# An antibody meets the helix and strands of ImpC

How does an antibody grip a surface that is both charged and oily? This site on Protein ImpC from Providencia combines a helical stretch rich in acidic side chains with a tryptophan and neighbouring strands that carry nonpolar residues. Covering nonpolar surface generally pays, but stripping water from a charge is costly unless the binder offers a polar partner in return.

The target, possibly a single domain of the protein: MPRIEILFDKESKQKPSDKTRNALQEQIIKKIGDRFGPLSLRVAMSSSQSVTISGTKTDDEKEEIGQLLEEIWQDDSWVPA

The starting antibody Fv: VH: QVQLVQSGAEVKKPGASVKVSCKAFGYTSILAIIHWVRQAPGQGLEWVGWIYPVFGSTNYAQKFQGRVTMTRDTSISTAYMELSRLRSDDTAVYYCARGPPWLISRIIWGQGTMVTVSS VL: DIQMTQSPSSVSASVGDRVTIACRASESISNELNWYQQRPGKAPQLLIYAASNLKSGVPSRFSGSGSGTDFTLTINSLQPEDFATYYCQQDYSLPYTFGGGTKLEIK

In silico complex, binder last:
């Protein structure tokens, strides 16, 4: 089962709001969850910045999920005002 | 595919600063990390730190804390490493390497930048 | 910091030989161990990641094994292009650290 973990640095001036993190979570489920079925997802604040993809069967699957994450990041239409 | 092209060789005096650039050409992952690794002549590889360009966040090896600053300009796909208060033992080739943290098999390396620190 | 100890520091070998290079971590790093090849004047090239996974395009004569603290790179049937320096590297915890290198020279 693919796992996606996105941790935002709680000390960053650019840290997202709770509303933005919830919207990101919903967008990931919508675009990636529908394609890959059950998805373990964590979007949270932490002491450091990270993006982790694990639990995939192949590097090709991991690359595809990574590409979908990049599309979500490049498309700011889902970001709350 | 993706290439990393670094700035040219630098000769510096002790106490000066150097700023090395690393420009990505071709398709680039916006969630990729840029690592900086150095190698003194005839010596092994030493990790200096990384920058996460999309977030602007950094992490430096303790040895370089207070002397290294990693920055980026995402509009031109370029990362920078600046090392201050240079010493002769900072003489090394400085490499950048880029890849997503979840897919190390996609890591690519720049050609290296020789930095020579001499009196 | 996690220290990575490579042995031997250098090896003399002939084309067709089997060579084994060891890497030991000062504490457990699970399987988070990478192997790099570096030719003189060139940037390092990834060979093996996560202890045993060959990077795409790497010849099958290269193999990696181990977990925890003890890891091994094996090169079966050496070819002329394999004469280089090899580094292990942990990416388990920051700061990432490299072994001291193993220089593989033609006998």
């Amino acid at each position: 089962m693919p796992r996606i973990e996105i941790l935002f640095d709680k000390e960053s001036k650019q840290k997202p709001s709770d509303k933005t993190r919830n919207a990101l979570q919903e967008q990931i489920i919508k675009k990636i969850g529908d394609r890959f079925g059950p998805l373990s997802l964590r979007v949270a604040m932490s002491s450091s910045q990270s993006v982790t993809i694990s639990g995939t069967k192949t590097d090709d699957e991991k690359e595809e999920i990574g590409q979908l994450l990049e599309e979500i990041w490049q498309d700011d239409s889902w970001v709350p005002a | 595919q993706v290439q990393l092209v670094q700035s040219g060789a630098e000769v510096k005096k002790p106490g000066a600063s150097v700023k090395v650039s690393c420009k990505a050409f071709g398709y680039t992952s916006i969630l990729a990390i840029i690592h900086w690794v150095r190698q003194a002549p005839g010596q092994g590889l030493e990790w200096v730190g990384w920058i996460y360009p999309v977030f602007g966040s950094t992490n430096y090896a303790q040895k370089f804390q207070g002397r290294v600053t990693m920055t980026r300009d995402t509009s031109i796909s370029t990362a920078y490493m600046e090392l201050s208060r240079l010493r002769s033992d900072d003489t090394a080739v400085y490499y950048c390497a880029r890849g997503p943290p979840w897919l190390i098999s996609r890591i690519i390396w720049g050609q290296g930048t020789m930095v020579t620190v001499s009196s | 910091d996690i220290q990575m100890t490579q042995s031997p520091s250098s090896v003399s070998a002939s084309v067709g030989d089997r060579v084994t290079i060891a890497c030991r971590a000062s504490e457990s790093i699970s399987n988070e161990l990478n192997w790099y090849q570096q030719r003189p004047g060139k940037a390092p090239q990834l060979l093996i990641y996560a202890a045993s996974n060959l990077k795409s395009g790497v010849p099958s004569r290269f193999s990696g094994s181990g977990s925890g603290t003890d890891f091994t790179l094996t090169i079966n049937s050496l070819q002329p292009e394999d004469f280089a320096t090899y580094y292990c590297q942990q990416d388990y915890s920051l700061p990432y650290t490299f072994g001291g290198g193993t220089k593989l020279e033609i006998k």

Numbering runs sequentially along each chain, without an antibody scheme. Every structure and binding effect here is a computed estimate, presumably reasonable but never measured. Each variant is compared with the parent, the best design so far.

## Side chains of CDR-H2 and CDR-H3

Problem: Heavy Phe55 rests against target Gln49, Val51 and Trp73. Would Phe55Met make the binder better?

Solution: Probably not; predicted binding is worse, and the parent stays. The variant has no reliable modelled position, but a flexible methionine may cover this patch less well than a flat ring.

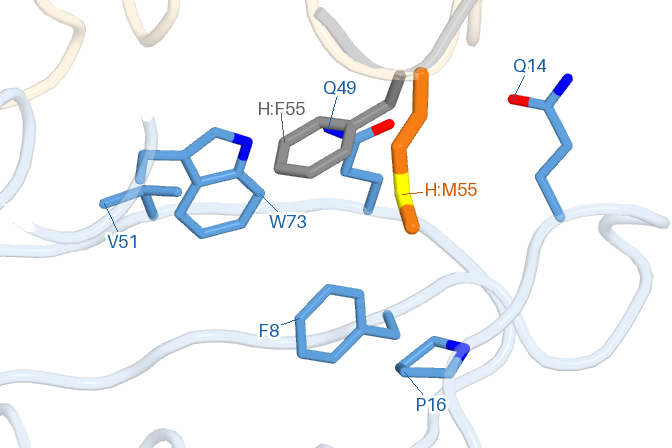
Heavy Phe55Met, with the old side chain in gray, the new in orange, and target Phe8, Gln14, Pro16, Gln49, Val51 and Trp73 in blue. Dashes in these pictures mark polar contacts in a single prediction; the text goes by what most predictions agree on, which may be fewer bonds.

Problem: Heavy Leu103 lies against target Asp59, Lys62 and Glu63. Is Leu103Ile enhancing, neutral or detrimental for affinity?

Solution: Detrimental, by prediction, and its contacts are uncertain. Isoleucine is about as oily as leucine, so its branching nearer the backbone may be the trouble.

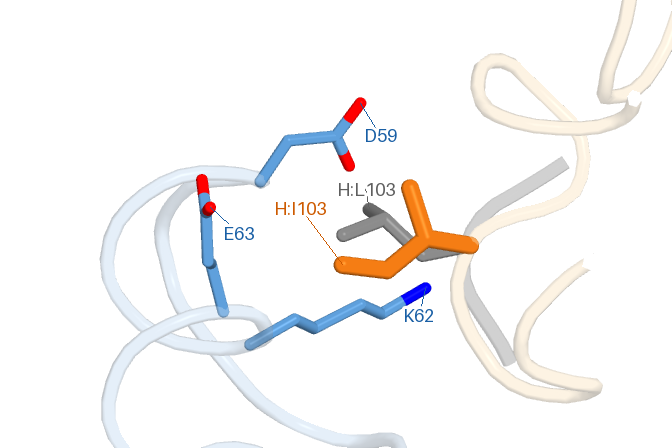
Heavy Leu103Ile beside target Asp59, Lys62 and Glu63.

Problem: Heavy Ile104 makes no consistent contact with the target. How would you describe the impact of Ile104Tyr on binding?

Solution: Negative, most likely, according to the prediction. Contacts do not explain this, and the variant cannot be placed with confidence.

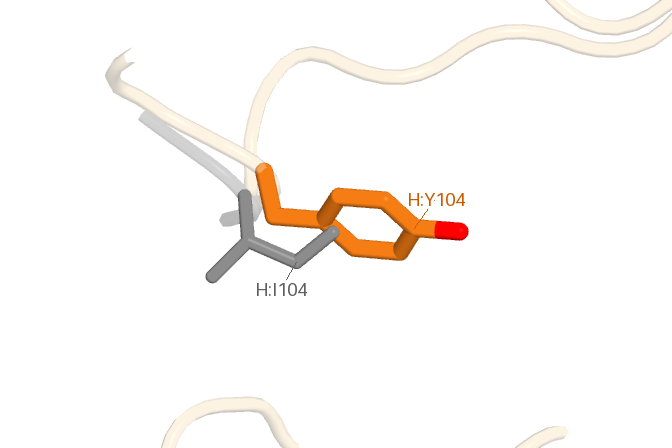
Heavy Ile104Tyr, with no target residue near enough to draw.

Problem: Heavy Phe55Tyr adds a hydroxyl to the ring that meets target Gln49, Val51 and Trp73. Is complex formation favoured or disfavoured?

Solution: Disfavoured in the model, with no dependable bound arrangement. Being aromatic is apparently not enough, perhaps because the hydroxyl is costly to bury.

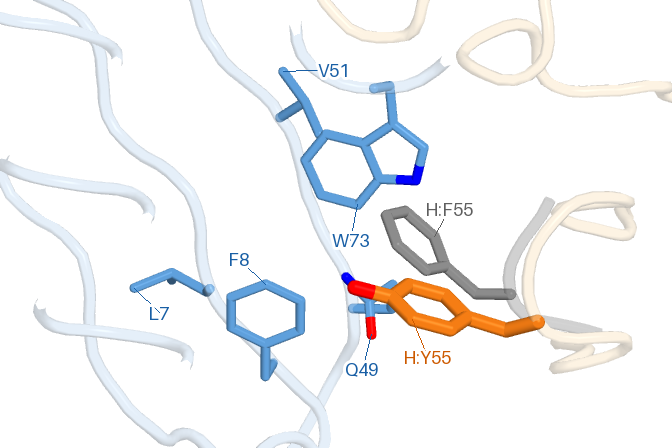
Heavy Phe55Tyr laid onto the parent's pose, with target Leu7, Phe8, Gln49, Val51 and Trp73.

Problem: Heavy Phe55Ser + Leu103Gln replaces both the ring on target Gln49, Val51 and Trp73 and the leucine on target Asp59, Lys62 and Glu63. On a budget that covers only improved binders, does it qualify?

Solution: It doesn't; predicted binding goes down, and the new contacts are unresolved. Losing the ring is a plausible cause, given the other position 55 variants, but this pair cannot separate the two effects.

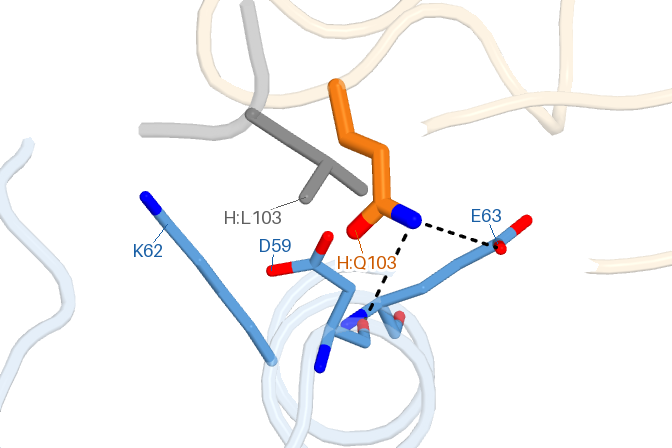
Heavy Leu103Gln beside target Asp59, Lys62 and Glu63.

## Along the target's helical face

Problem: Heavy Leu31, in CDR-H1, touches target Leu69, Glu70 and Trp73, while heavy Ser105 hydrogen-bonds to target Asp59. After Leu31Asn + Ser105Tyr, does the binder attach better?

Solution: No, it is expected to attach less well, and no clear pose emerges. Either losing a nonpolar contact or crowding a small polar one could be responsible. The starting design remains the parent.

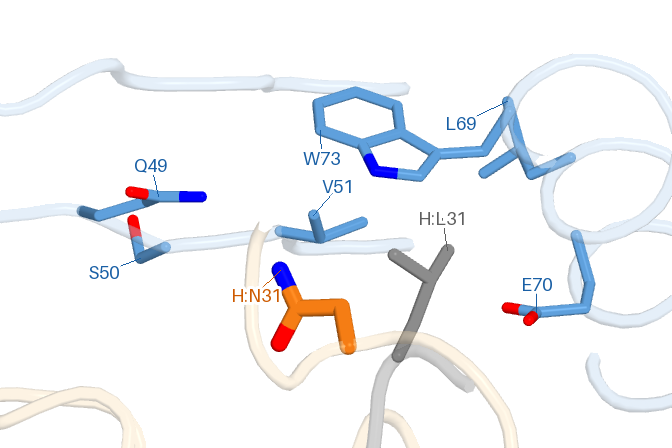
Heavy Leu31Asn among target Gln49, Ser50, Val51, Leu69, Glu70 and Trp73.

Problem: Heavy Ser29 hydrogen-bonds to target Glu70. Would Ser29Gly make the binder better?

Solution: Probably, yes. Predicted binding improves, and this variant becomes the parent. Gly29 only grazes target Glu70. Also gone are the hydrogen bonds from heavy Tyr27 to target Glu70 and from heavy Ser105 to target Asp59, along with heavy Leu103's contact with target Lys62. Those losses cannot explain a gain. Glycine may let the loop settle differently, since the backbones of heavy Ile30 and Leu31 hydrogen-bond to target Glu70 in the new parent.

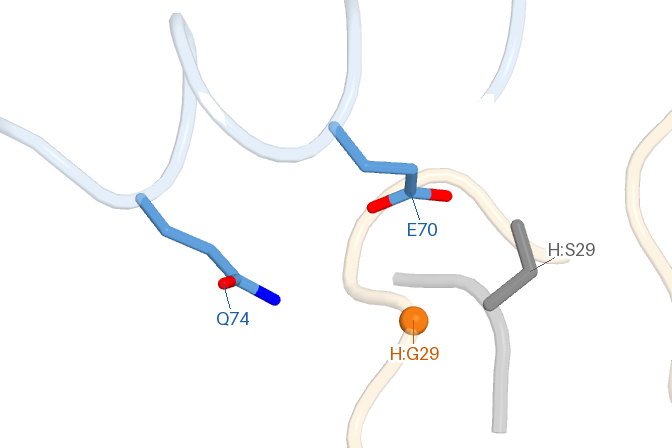
Heavy Ser29Gly beside target Glu70 and Gln74.

## The rim and the patch around target Trp73

Problem: Heavy Ser57, in CDR-H2, sits against target Gln49. How should the effect of Ser57Tyr on affinity be classified?

Solution: Strongly detrimental, as computed. The binder's placement becomes uncertain; possibly a large ring does not fit where serine does.

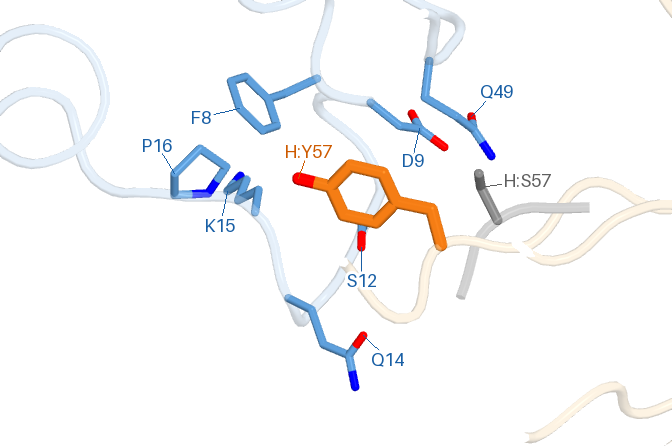
Heavy Ser57Tyr with target Phe8, Asp9, Ser12, Gln14, Lys15, Pro16 and Gln49.

Problem: Heavy Arg106 forms a salt bridge with target Glu63. Light Tyr49, a framework residue, leans on target Asp59 and hydrogen-bonds to it. What is the impact of heavy Arg106Leu + light Tyr49Thr?

Solution: Very negative, most likely, and the prediction offers no trustworthy pose. Leucine has no charge and threonine has little reach, so both target acids may lose partners. The share owed to each mutation is unknown.

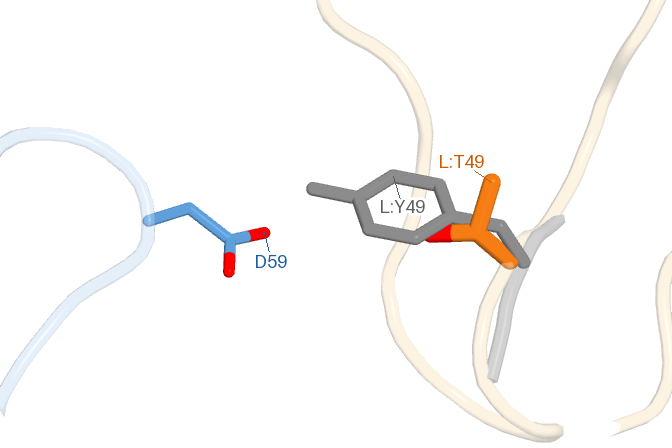
Light Tyr49Thr laid onto the parent's pose, with target Asp59.

Problem: Heavy Leu31 contacts target Leu69, Glu70 and Trp73, with a backbone hydrogen bond to that glutamate, and heavy Leu103 contacts target Asp59 and Glu63. Does Leu31Asn + Leu103Tyr favour or disfavour the complex?

Solution: The modelled complex is heavily disfavoured, and its geometry is unclear. Asparagine may suit the nonpolar patch poorly, or tyrosine may be too bulky, but neither is tested alone.

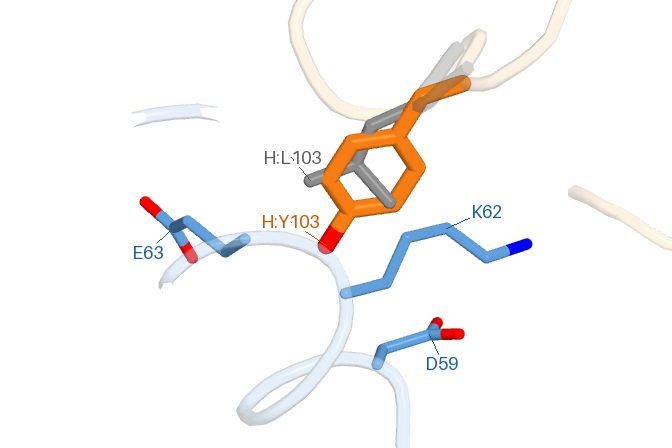
Heavy Leu103Tyr laid onto the parent's pose, with target Asp59, Lys62 and Glu63.

Problem: Heavy Ile30 touches target Trp73 and Gln74, and its backbone hydrogen-bonds to target Glu70. If only improvements are worth paying for, does Ile30Leu qualify?

Solution: It doesn't; predicted binding is about flat, so the parent keeps isoleucine. Leucine makes the same contacts, which suggests that this spot accepts either shape.

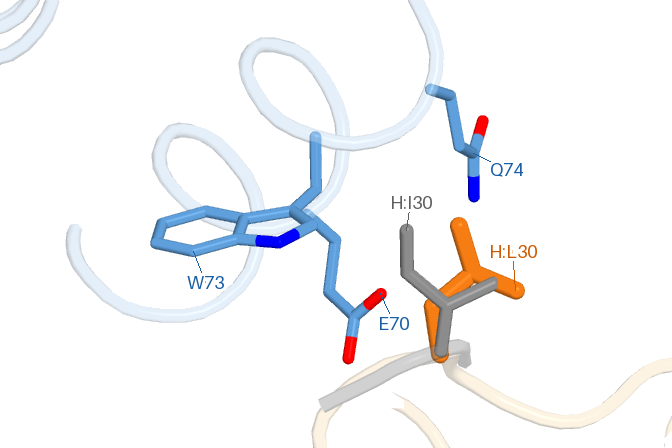
Heavy Ile30Leu beside target Glu70, Trp73 and Gln74.

Problem: Heavy Val54 just brushes target Trp73, and heavy Leu103 rests on target Asp59 and Glu63. Does the binder attach better after Val54Ile + Leu103Asp?

Solution: No, it is predicted to attach far less well, with no settled pose. An aspartate placed between target acids invites repulsion, although the larger residue at heavy position 54 could contribute too.

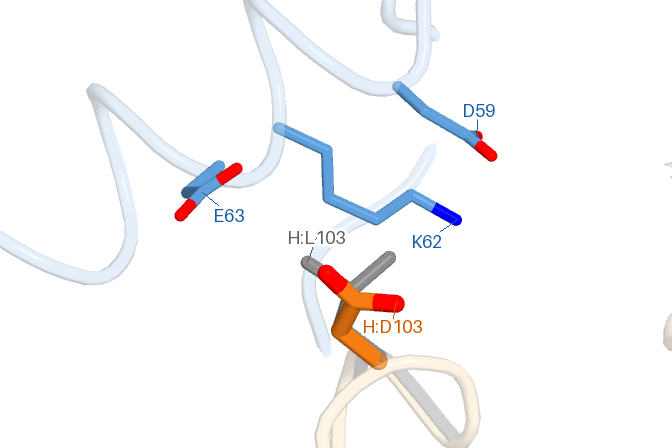
Heavy Leu103Asp laid onto the parent's pose, with target Asp59, Lys62 and Glu63.

## Across the target's strands

Problem: In this parent, heavy Phe55 touches target Phe8 as well as Gln49, Val51 and Trp73. Would Phe55Thr make the binder better?

Solution: Probably not; it looks far worse in the model. Its contacts cannot be read reliably, but threonine is presumably too small and polar to replace the ring.

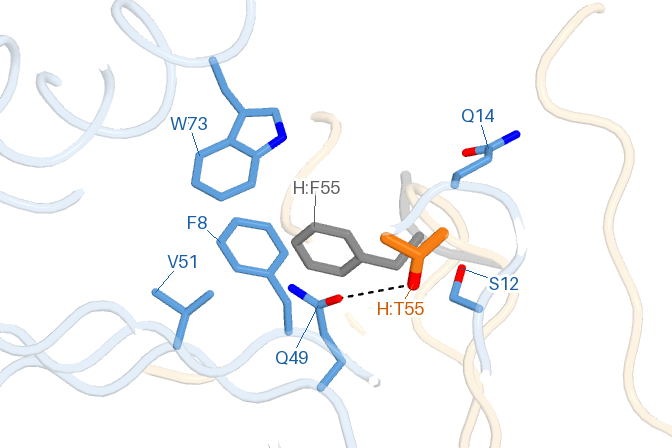
Heavy Phe55Thr with target Phe8, Ser12, Gln14, Gln49, Val51 and Trp73.

Problem: Heavy Tyr52, in CDR-H2, lies against target Gln49. Is Tyr52Trp enhancing, neutral or detrimental?

Solution: Enhancing, by prediction, and it joins Ser29Gly in the new parent. Tryptophan keeps the contact with target Gln49 and extends to Ser50 and Val51. Its broader ring system probably helps by covering more of the strand.

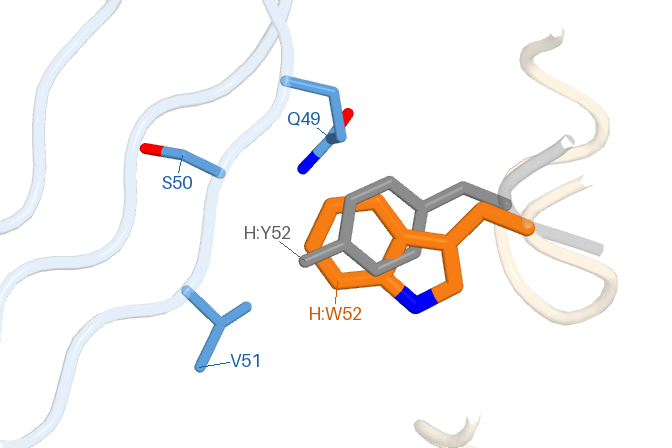
Heavy Tyr52Trp beside target Gln49, Ser50 and Val51.

Problem: Heavy Trp102, in CDR-H3, spans target Val51 and Ile53 on the strand and Lys62 and Gly66 on the helix. How does Trp102Ser affect binding?

Solution: Very negatively, the prediction suggests, and no convincing complex emerges. A helical glycine leaves room for a large ring, and serine would probably leave that space empty.

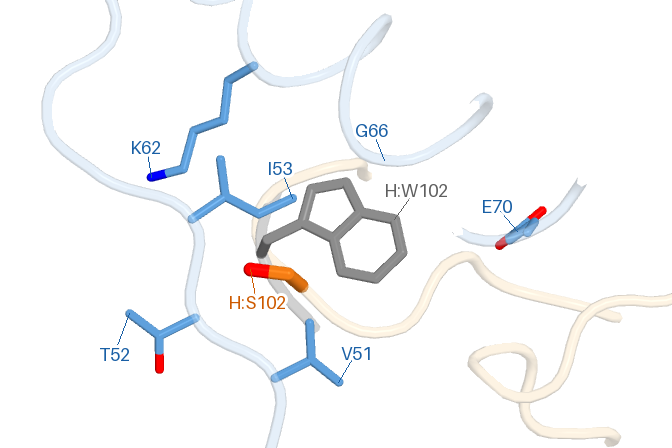
Heavy Trp102Ser with target Val51, Thr52, Ile53, Lys62, Gly66 and Glu70.

Problem: Heavy Pro101 makes only glancing contact with target Val51. Is complex formation favoured or disfavoured by Pro101Val?

Solution: Strongly disfavoured, as modelled, with the pose left in doubt. So faint a contact hardly explains the drop. Proline's rigid backbone may help position its neighbour, heavy Trp102.

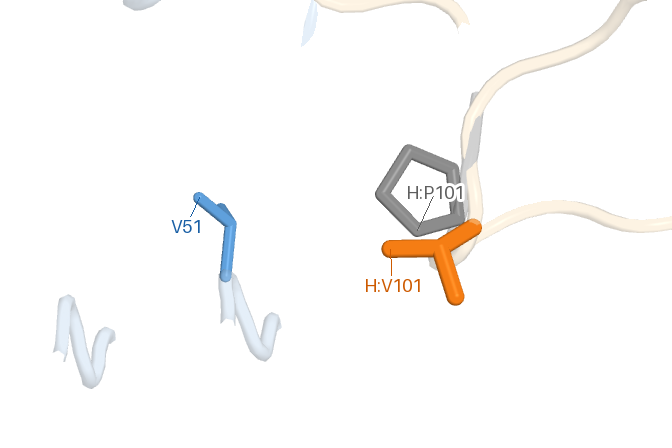
Heavy Pro101Val beside target Val51.

## The acidic side chains of the helix

Problem: Heavy Gly29 skims target Glu70. Does going back with Gly29Ser earn a place in a budget reserved for improvements?

Solution: It doesn't; predicted binding goes down, so glycine stays. The hydrogen bond to target Glu70 returns, which suggests that glycine's backbone freedom or small size is worth more than that bond.

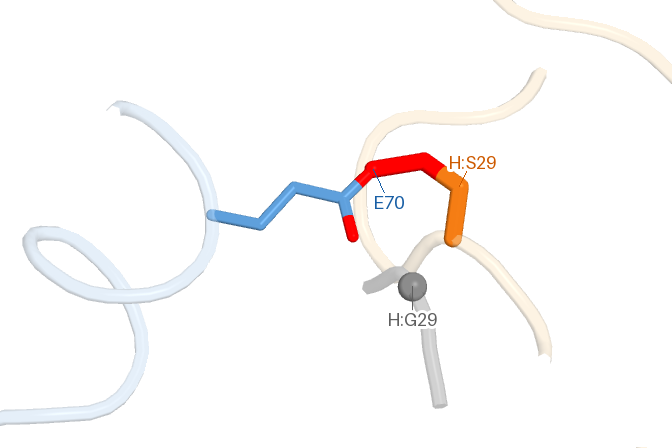
Heavy Gly29Ser beside target Glu70.

Problem: Heavy Leu103 touches target Asp59 and Glu63, while heavy Arg106 lies against that glutamate and forms a salt bridge with it. After Leu103Gln + Arg106Lys, does the binder attach better?

Solution: Yes, it is predicted to attach far better, and both mutations are kept. Gln103 hydrogen-bonds to the side chain and backbone of target Asp59 while resting against target Asp59, Lys62 and Glu63. Lys106 preserves arginine's contact and salt bridge. Elsewhere, heavy Trp102 now reaches target Thr52, and heavy Ser105 regains its hydrogen bond to target Asp59.

A neutral amide plausibly suits this charged surface better than leucine does. Still, neither mutation is tested alone, and the same glutamine appears in a variant predicted to be worse, paired with heavy Phe55Ser. The credit belongs to the pair.

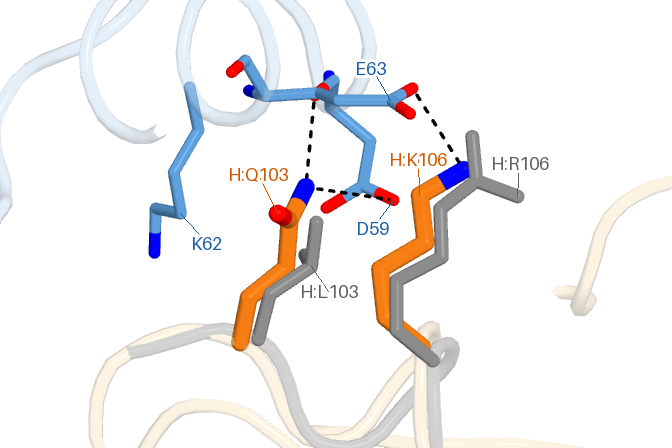
Heavy Leu103Gln + Arg106Lys beside target Asp59, Lys62 and Glu63.

## The whole interface

The best design carries heavy Ser29Gly + Tyr52Trp + Leu103Gln + Arg106Lys, with the light chain unchanged. It is predicted to bind far better than the start, through a confidently modelled interface.

Its sequence: VH: QVQLVQSGAEVKKPGASVKVSCKAFGYTGILAIIHWVRQAPGQGLEWVGWIWPVFGSTNYAQKFQGRVTMTRDTSISTAYMELSRLRSDDTAVYYCARGPPWQISKIIWGQGTMVTVSS VL: DIQMTQSPSSVSASVGDRVTIACRASESISNELNWYQQRPGKAPQLLIYAASNLKSGVPSRFSGSGSGTDFTLTINSLQPEDFATYYCQQDYSLPYTFGGGTKLEIK

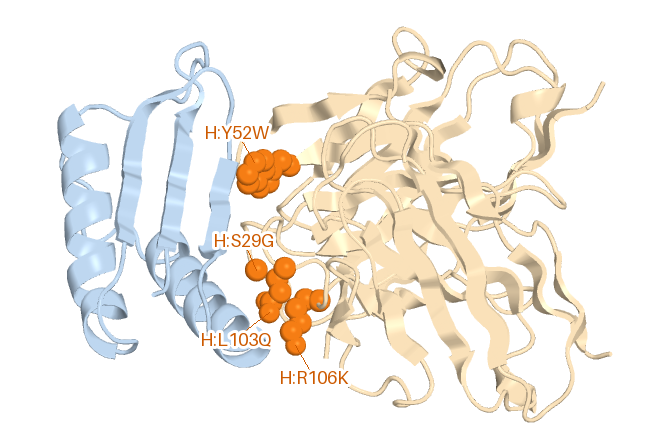
The final complex, with the target in pale blue, the binder in pale orange and the side chains that differ from the start as orange spheres.

What does ImpC want from a binder? Over its strands and Trp73, the predictions favour large rings: tryptophan at heavy 52 and 102, and phenylalanine at heavy 55, where methionine, tyrosine and threonine all fall short. Aliphatic side chains cover the nearby helix, with isoleucine or leucine at heavy 30 and, on evidence from paired mutations only, leucine at heavy 31.

At target Asp59 and Glu63, the predictions favour neutral hydrogen-bond donors beside a positive charge: heavy Gln103 together with Lys106, supported by heavy Ser105 and light Tyr49. Target Glu70 appears best met by the CDR-H1 backbone, with glycine at heavy 29.

They argue against shrinking the key rings, putting tyrosine at heavy 57 or 104, and trading heavy Pro101 for valine. Less certainly, since these mutations come in pairs, they also argue against an acid at heavy 103 and against losing the positive charge at heavy 106.